The target was a helix-turn-helix transcriptional regulator from Actinomycetes.

Target sequence: MDRLAGTLLTSASTLFTRFKQTTGMSPAQYLKRARLGEARRRMVVLGETAARAATAVGYRSASHFSRDYREAYGRPPAEDAAGVREAFAAVG

Starting nanobody, numbered sequentially along the chain: DVQLVESGGGLVQPGGSLRLSCAASESIGEFQAMAWYRQGPGEQRELVAVIVSPDLPKYADSVKGRFTISRDNAKNMVYLLMSNLRPEDTAVYYCNRINSGPWGQGTQVTVSS

Computed backbone of the complex, before any changes:
């Protein structure tokens, strides 16, 4: 912990800048997209409801999850998951 | 309307490899599901691979383990890396958004000795 933290603290501003240059987003934005991606996988692959998937990835508000999800994927969670599941089923 | 142009097809021996490219005329939504289809002579077009996000591809059983779909959203590109090709992979290959038309001209892949 101390060695990792010390190393990361010394280069933290460089890592943040490199991260944003590489990914086009801040670490916080990247984490949000990763949580939304995992929620999407849970709904599509595991068949979870939007409410359960939201809770599983750390959302406490269903409306906040739906807003963030729609911003990321352009559609409400349940609607998007249904369309993706339909596409996956078509692959056979 | 996004225009999609397929390329990279050709004649290859059995066991060979090809990398197909799909260039989009404008930005594809980062998480828009994209797919590769193929159509052999006199056959119906079949779906061979779907990619929803970099960690969410899915493949038809006939190509699983041999084909890899990927995408580069910064370049508006979708790819299909085909390995260990067989004569039955001979077809015109098309890329598209899932459940979307119209179709491009496709790119011909011919696997023959």
């Amino acid at each position: 912990m101390d060695r990792l933290a010390g190393t990361l603290l010394t280069s933290a501003s460089t890592l943040f800048t490199r991260f944003k240059q590489t990914t086009g987003m801040s670490p916080a934005q990247y984490l949000k997209r990763a949580r939304l991606g995992e929620a999407r996988r849970r709904m599509v692959v595991l068949g979870e409801t939007a409410a359960r998937a939201a809770t599983a990835v750390g959302y406490r508000s269903a409306s906040h999850f739906s807003r963030d999800y729609r911003e990321a994927y352009g559609r409400p969670p349940a609607e998007d998951a249904a369309g993706v599941r339909e596409a996956f089923a078509a692959v056979g | 309307d996004v225009q999609l142009v397929e390329s990279g097809g050709g004649l290859v021996q059995p066991g060979g490899s090809l990398r197909l490219s799909c260039a989009a005329s404008e930005s594809i939504g980062e998480f828009q599901a994209m797919a590769w289809y193929r159509q052999g002579p006199g056959e119906q077009r079949e779906l061979v691979a779907v990619i929803v996000s970099p960690d969410l591809p899915k493949y038809a059983d006939s190509v699983k383990g041999r084909f890899t779909i990927s995408r580069d959203n910064a370049k508006n590109m979708v790819y299909l890396l085909m390995s260990n090709l067989r004569p039955e992979d001979t077809a015109v290959y098309y890329c598209n958004r899932i459940n979307s038309g119209p179709w491009g001209q496709g790119t011909q892949v011919t696997v023959s000795s």

All structures and outcomes here came from computational prediction, and none was measured in an experiment.

The first step put isoleucine in place of Pro57, in the nanobody's CDR2, and the design ranked better, becoming the baseline for further mutations. The starting nanobody had no reliable placement on the target, whereas this one did. Ile57 only grazed the target's Phe88, so direct contact explained little. Removing proline may have freed the backbone to position its neighbors.

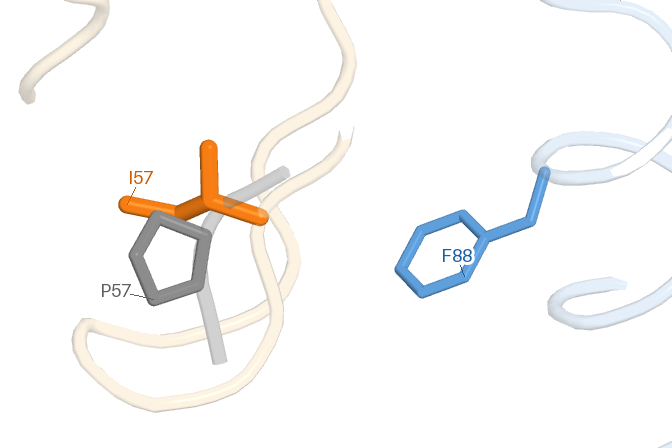
Isoleucine in place of Pro57 is shown near target Phe88, with the old side chain gray, the new one orange and the target blue. In every panel, a dashed line is a polar contact in that particular model; only those that persist from model to model count as bonds in the text.

Isoleucine in place of Ala33, in CDR1, was computed to be favorable and was kept. Alanine had made no consistent contact, while isoleucine reached the target's helical residues Val84 and Ala87. The nanobody's Val52 lost contact with target Phe88, but the new hydrophobic packing apparently outweighed that.

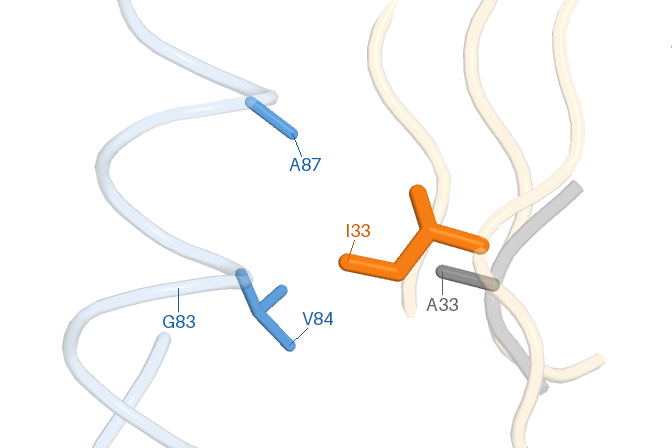
Isoleucine in place of Ala33 is shown with target Gly83, Val84 and Ala87.

Glutamine in place of Ile33, together with phenylalanine in place of Leu56 in CDR2, ranked far worse, and both were dropped. Ile33 had rested against target Val84 and Ala87, and Leu56 against Arg40, Arg41, Val44 and Phe88. Afterward, the model could not settle on a bound arrangement. Either a polar amide on a nonpolar patch or an oversized ring could have been responsible.

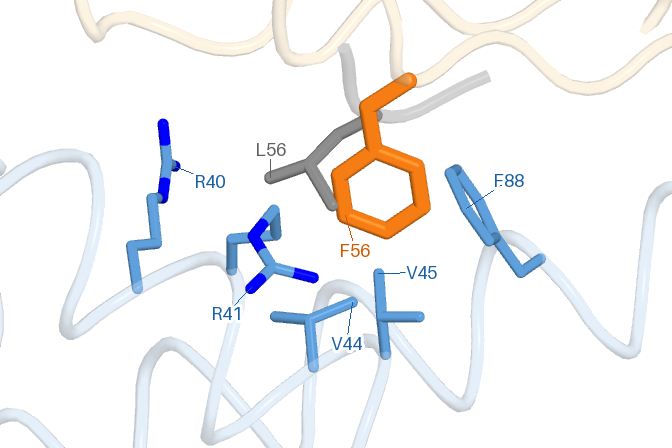
Phenylalanine in place of Leu56 is shown with target Arg40, Arg41, Val44, Val45 and Phe88.

With aspartate in place of Glu30 and glycine in place of Phe31, the nanobody was more likely to bind, by the model, and both CDR1 mutations entered the baseline. Asp30 kept the salt bridge to target Arg33, adding a backbone hydrogen bond to Arg40 and contact with Tyr73, which Phe31 had previously touched. Gly31 formed a backbone hydrogen bond to target Arg75, and Val52 regained target Phe88. Smaller residues may have let the loop sit closer, though neither mutation could be credited alone.

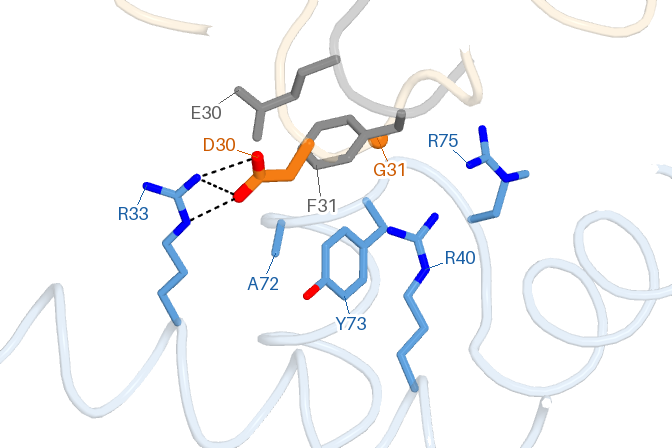
Aspartate in place of Glu30 and glycine in place of Phe31 appear with target Arg33, Arg40, Tyr73 and Arg75.

The next step combined alanine in place of Val50 with arginine in place of Lys58, both in CDR2. It ranked worse and was not kept. Both original residues had lain against target Phe88 and Val91. Arginine preserved those contacts, but alanine no longer reached Val91. Thinner hydrophobic packing was a plausible cause, despite a new contact between the nanobody's Ala60 and target Gly92.

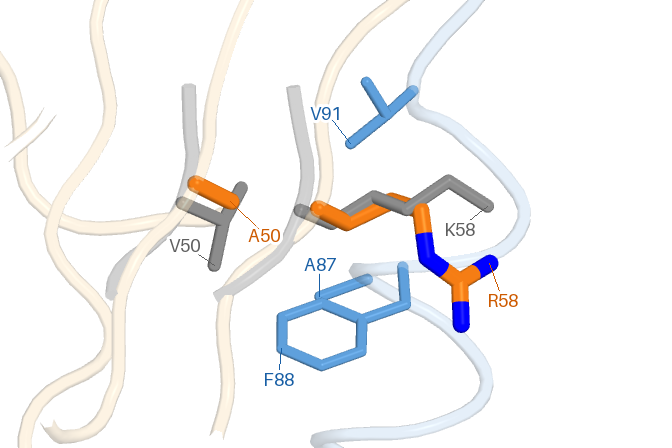
Alanine in place of Val50 and arginine in place of Lys58 appear with target Ala87, Phe88 and Val91.

Glutamine in place of Ile98, in CDR3, left the ranking about the same, so isoleucine stayed. Each side chain sat against target Ala87, suggesting that this small contact did not require a strictly hydrophobic partner.

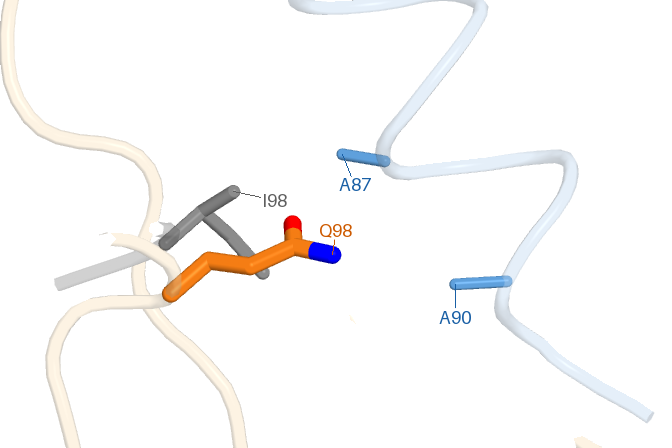
Glutamine in place of Ile98 is shown beside target Ala87 and Ala90.

Tryptophan in place of Leu56 was computed to be unfavorable and was discarded. It retained leucine's contacts with target Arg40, Arg41, Val44 and Phe88 and extended to Val45. Elsewhere, Gly31 and Ile33 picked up target Arg40, and Lys58 hydrogen-bonded to the Phe88 backbone. However, Asp30 lost target Arg40 and Tyr73, and Gly31 lost its bond to Arg75. The bulky indole seemed to gain surface at the cost of shifting CDR1.

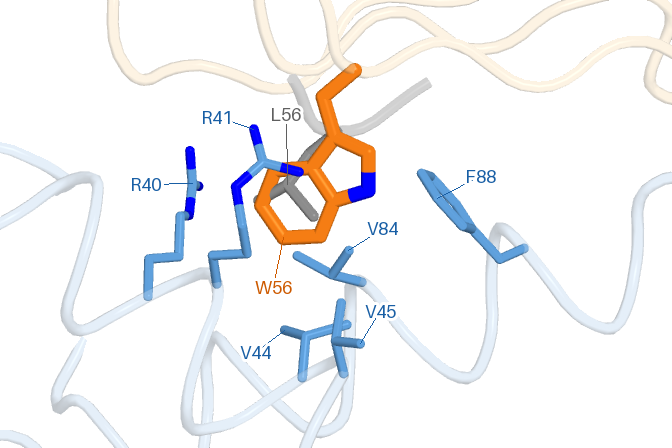
Tryptophan in place of Leu56 is drawn among target Arg40, Arg41, Val44, Val45, Val84 and Phe88.

Arginine in place of Tyr59, paired with valine in place of Ile98, was computed to be roughly neutral, and neither was carried forward. Tyr59 in CDR2 had only brushed target Val91, and arginine made similarly faint contact with Val91 and Gly92. Valine still met target Ala87, so the interface changed little.

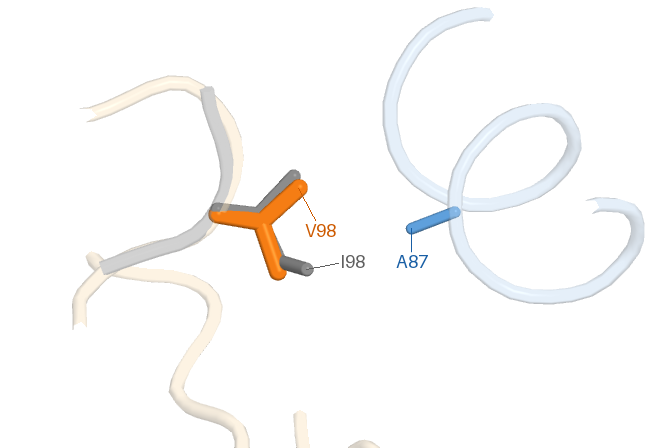
Valine in place of Ile98 is shown next to target Ala87.

With phenylalanine in place of Ile57, the design ranked about level with the baseline, which stood. The ring, like isoleucine, only skimmed target Phe88. That fit the idea that losing proline had mattered more than the particular side chain replacing it.

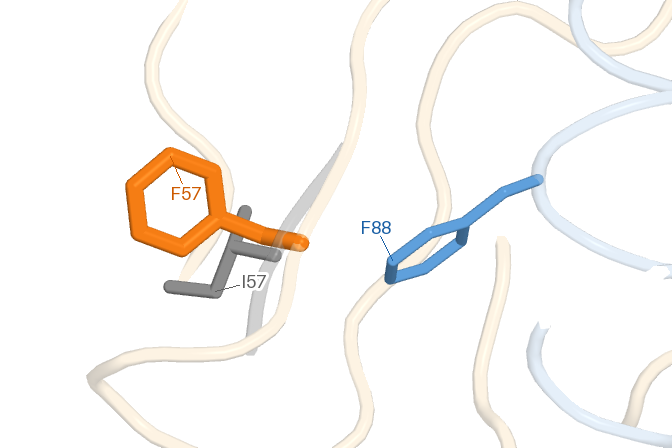
Phenylalanine in place of Ile57 appears near target Phe88.

Glutamine in place of Val52, in CDR2, made the nanobody far less likely to bind, by the model, and was rejected. Valine had been tucked against target Arg40, Val84 and Phe88, whereas glutamine yielded no dependable complex. A longer, polar side chain probably fit poorly in this largely nonpolar space.

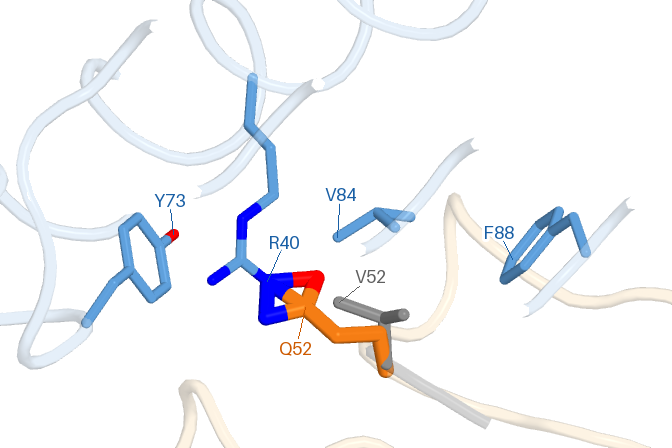
Glutamine in place of Val52 is shown with target Arg40, Tyr73, Val84 and Phe88.

Alanine in place of Val52 ranked better and joined the baseline. It touched only target Val84, giving up valine's contacts with Arg40 and Phe88, so added packing could not explain the gain. Taken with the glutamine result, this suggested a tight spot where a small side chain let the surrounding residues seat more comfortably.

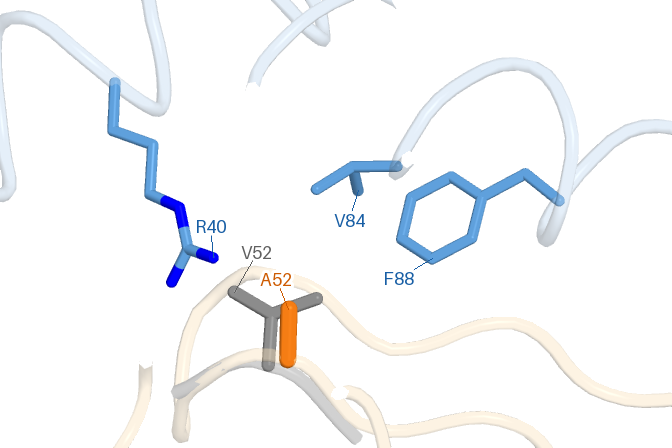
Alanine in place of Val52 is shown with target Arg40, Val84 and Phe88.

Leucine in place of Gly31 was computed to be strongly unfavorable, and glycine stayed. Leucine kept the backbone hydrogen bond to target Arg75 and added contact with Tyr73, but neighboring Asp30 lost its bond to target Arg40. The loop may have needed glycine's small size or its unusual backbone freedom.

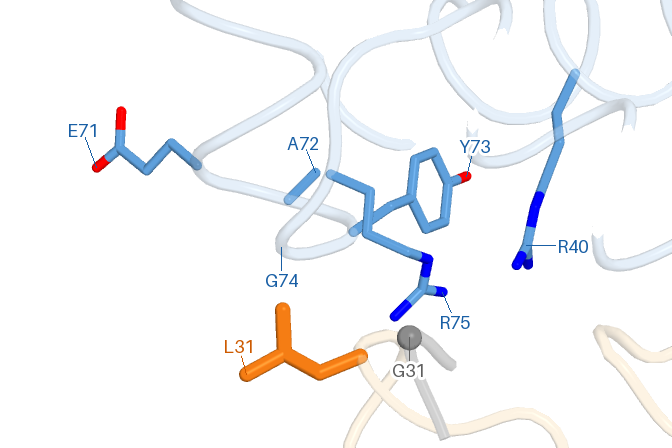
Leucine in place of Gly31 appears with target Arg40 and the stretch from Glu71 to Arg75.

Arginine in place of Lys58, this time alone, ranked about the same and was not adopted. It held target Phe88 but lost Val91, and the backbone hydrogen bond between framework Asp61 and target Gly92 disappeared. This tolerance pointed to Ala50 as the likelier cause of the earlier paired loss, although the baseline had changed in between.

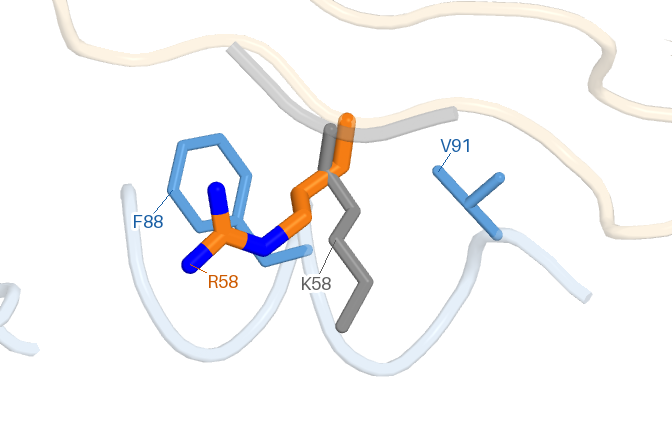
Arginine in place of Lys58 is drawn beside target Phe88 and Val91.

Phenylalanine in place of Ile98 left the nanobody about as likely to bind, by the model, and the baseline held. The ring spread beyond target Ala87 to Glu86 and Ala90. Ile33 also picked up target Ala87, and the backbone hydrogen bond to target Arg40 passed from Asp30 to Ala52. Covering more of this helix brought no evident benefit.

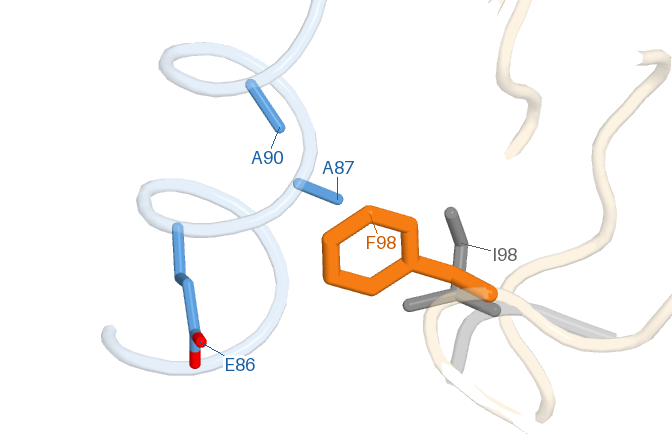
Phenylalanine in place of Ile98 is shown with target Glu86, Ala87 and Ala90.

With methionine in place of Val50, the design ranked far worse, so valine remained. Methionine added target Ala87 to the existing Phe88 and Val91 contacts, but framework Leu47 lost its hold on target Ala90. The longer side chain may have wedged the target's helix away from the framework.

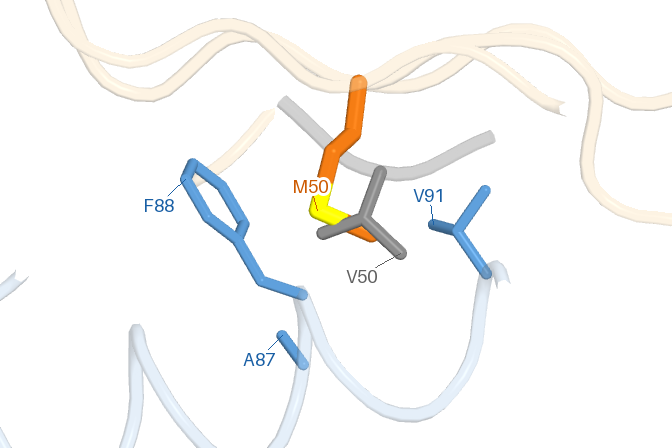
Methionine in place of Val50 appears with target Ala87, Phe88 and Val91.

Glutamate in place of Asp30, a reversion, was computed to be about neutral and was not kept. In this baseline, Asp30 touched target Tyr73 and made a backbone hydrogen bond to Arg40, but no longer paired with Arg33. Glutamate traded those contacts for the Arg33 salt bridge, while Ala52 took up a backbone bond to Arg40. The even exchange suggested that Gly31 had contributed more to the earlier CDR1 gain.

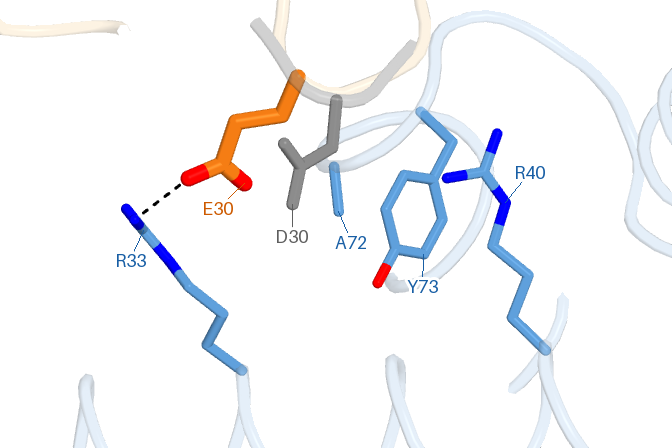
Glutamate in place of Asp30 is shown with target Arg33, Arg40, Ala72 and Tyr73.

Asparagine in place of Lys58 made little difference to the ranking, and lysine was retained. Asparagine still lay against target Phe88 and Val91 and added a hydrogen bond to the Phe88 backbone. The bond between the nanobody's Asp61 and target Gly92 was lost, perhaps offsetting the new one.

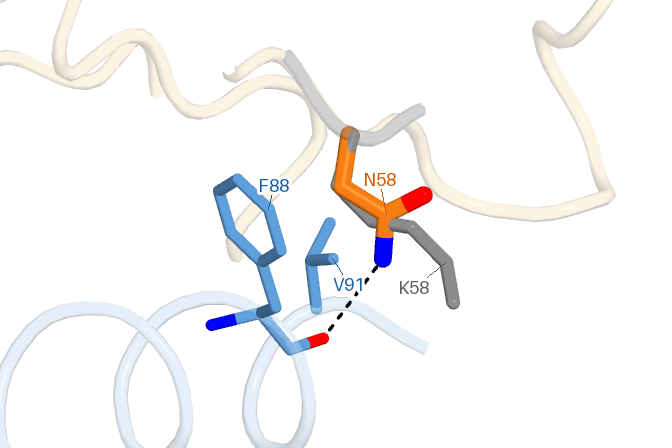
Asparagine in place of Lys58 is drawn with target Phe88 and Val91.

Proline in place of Val50 ranked about even, leaving the baseline unchanged. It kept target Phe88 and Val91 and, along with Ile33, gained Ala87, while Asp30 lost its bond to target Arg40. Proline reached the same residues as methionine without costing Leu47 its contact, so compactness seemed to be what mattered.

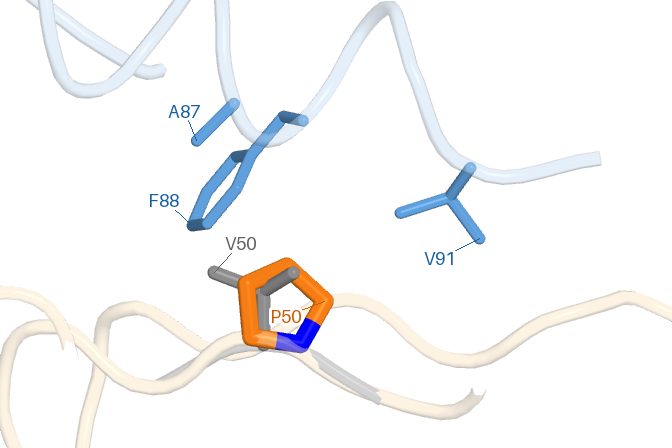
Proline in place of Val50 appears with target Ala87, Phe88 and Val91.

Valine in place of Ile33 was computed to be essentially neutral and was not taken up. Isoleucine's packing against target Val84 gave way to light contact with Arg40, Val84 and Ala87. A slightly smaller branched hydrophobic residue apparently sufficed here.

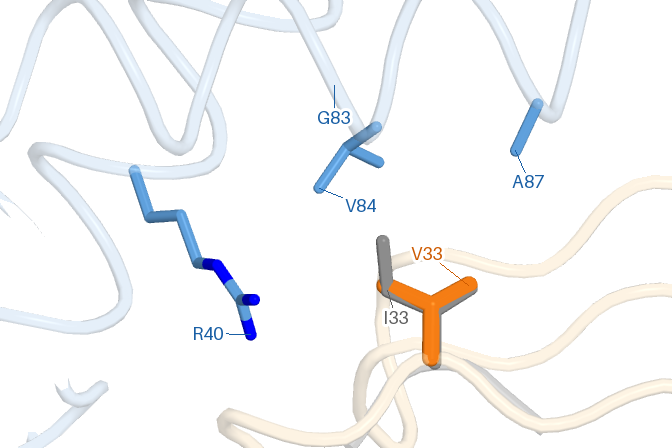
Valine in place of Ile33 is shown with target Arg40, Gly83, Val84 and Ala87.

The best design overall carried Asp30, Gly31, Ile33, Ala52 and Ile57. It ranked far better than the starting nanobody and had a confidently predicted interface.

Final sequence: DVQLVESGGGLVQPGGSLRLSCAASESIGDGQIMAWYRQGPGEQRELVAVIASPDLIKYADSVKGRFTISRDNAKNMVYLLMSNLRPEDTAVYYCNRINSGPWGQGTQVTVSS

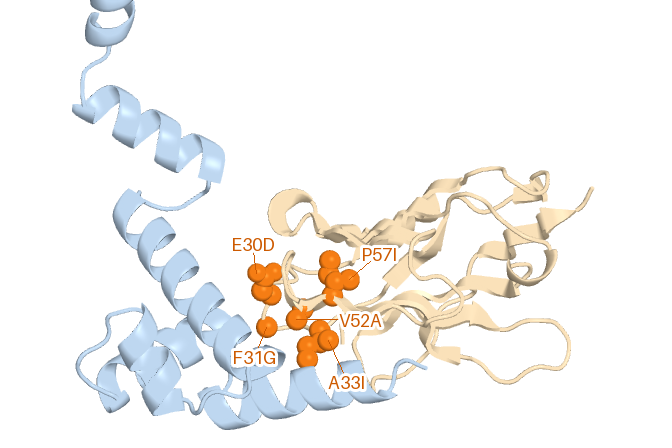
The whole final complex shows the target in pale blue, the nanobody in pale orange and the mutated side chains as orange spheres.

The predictions favored closely fitted hydrophobic side chains along the target's Val84 to Val91 stretch. On the nanobody, that meant isoleucine or valine at 33 and a small alanine at 52 near target Val84, plus compact valine or proline at 50 against Phe88 and Val91. Leucine at 56 bridged target Phe88 and the helix bearing Arg40, Arg41 and Val44. Framework Leu47, never varied, covered target Ala90 and Val91.

Backbone hydrogen bonds completed the modelled interface, linking the nanobody's Asp30, Gly31 and Asp61 to target Arg40, Arg75 and Gly92, respectively. Glycine was favored at 31, either acidic residue served at 30, and isoleucine or phenylalanine served at 57. Positions 58 and 98 touched the target but accepted varied chemistry.

The predictions argued against proline at 57, glutamine at 52 and extra bulk in the form of leucine at 31, methionine at 50 or tryptophan at 56. Glutamine at 33, phenylalanine at 56 and alanine at 50 were also suspect, though each was tested only in a pair. At the tight positions, a side chain that left its neighbors well seated generally ranked above one that touched more of the target.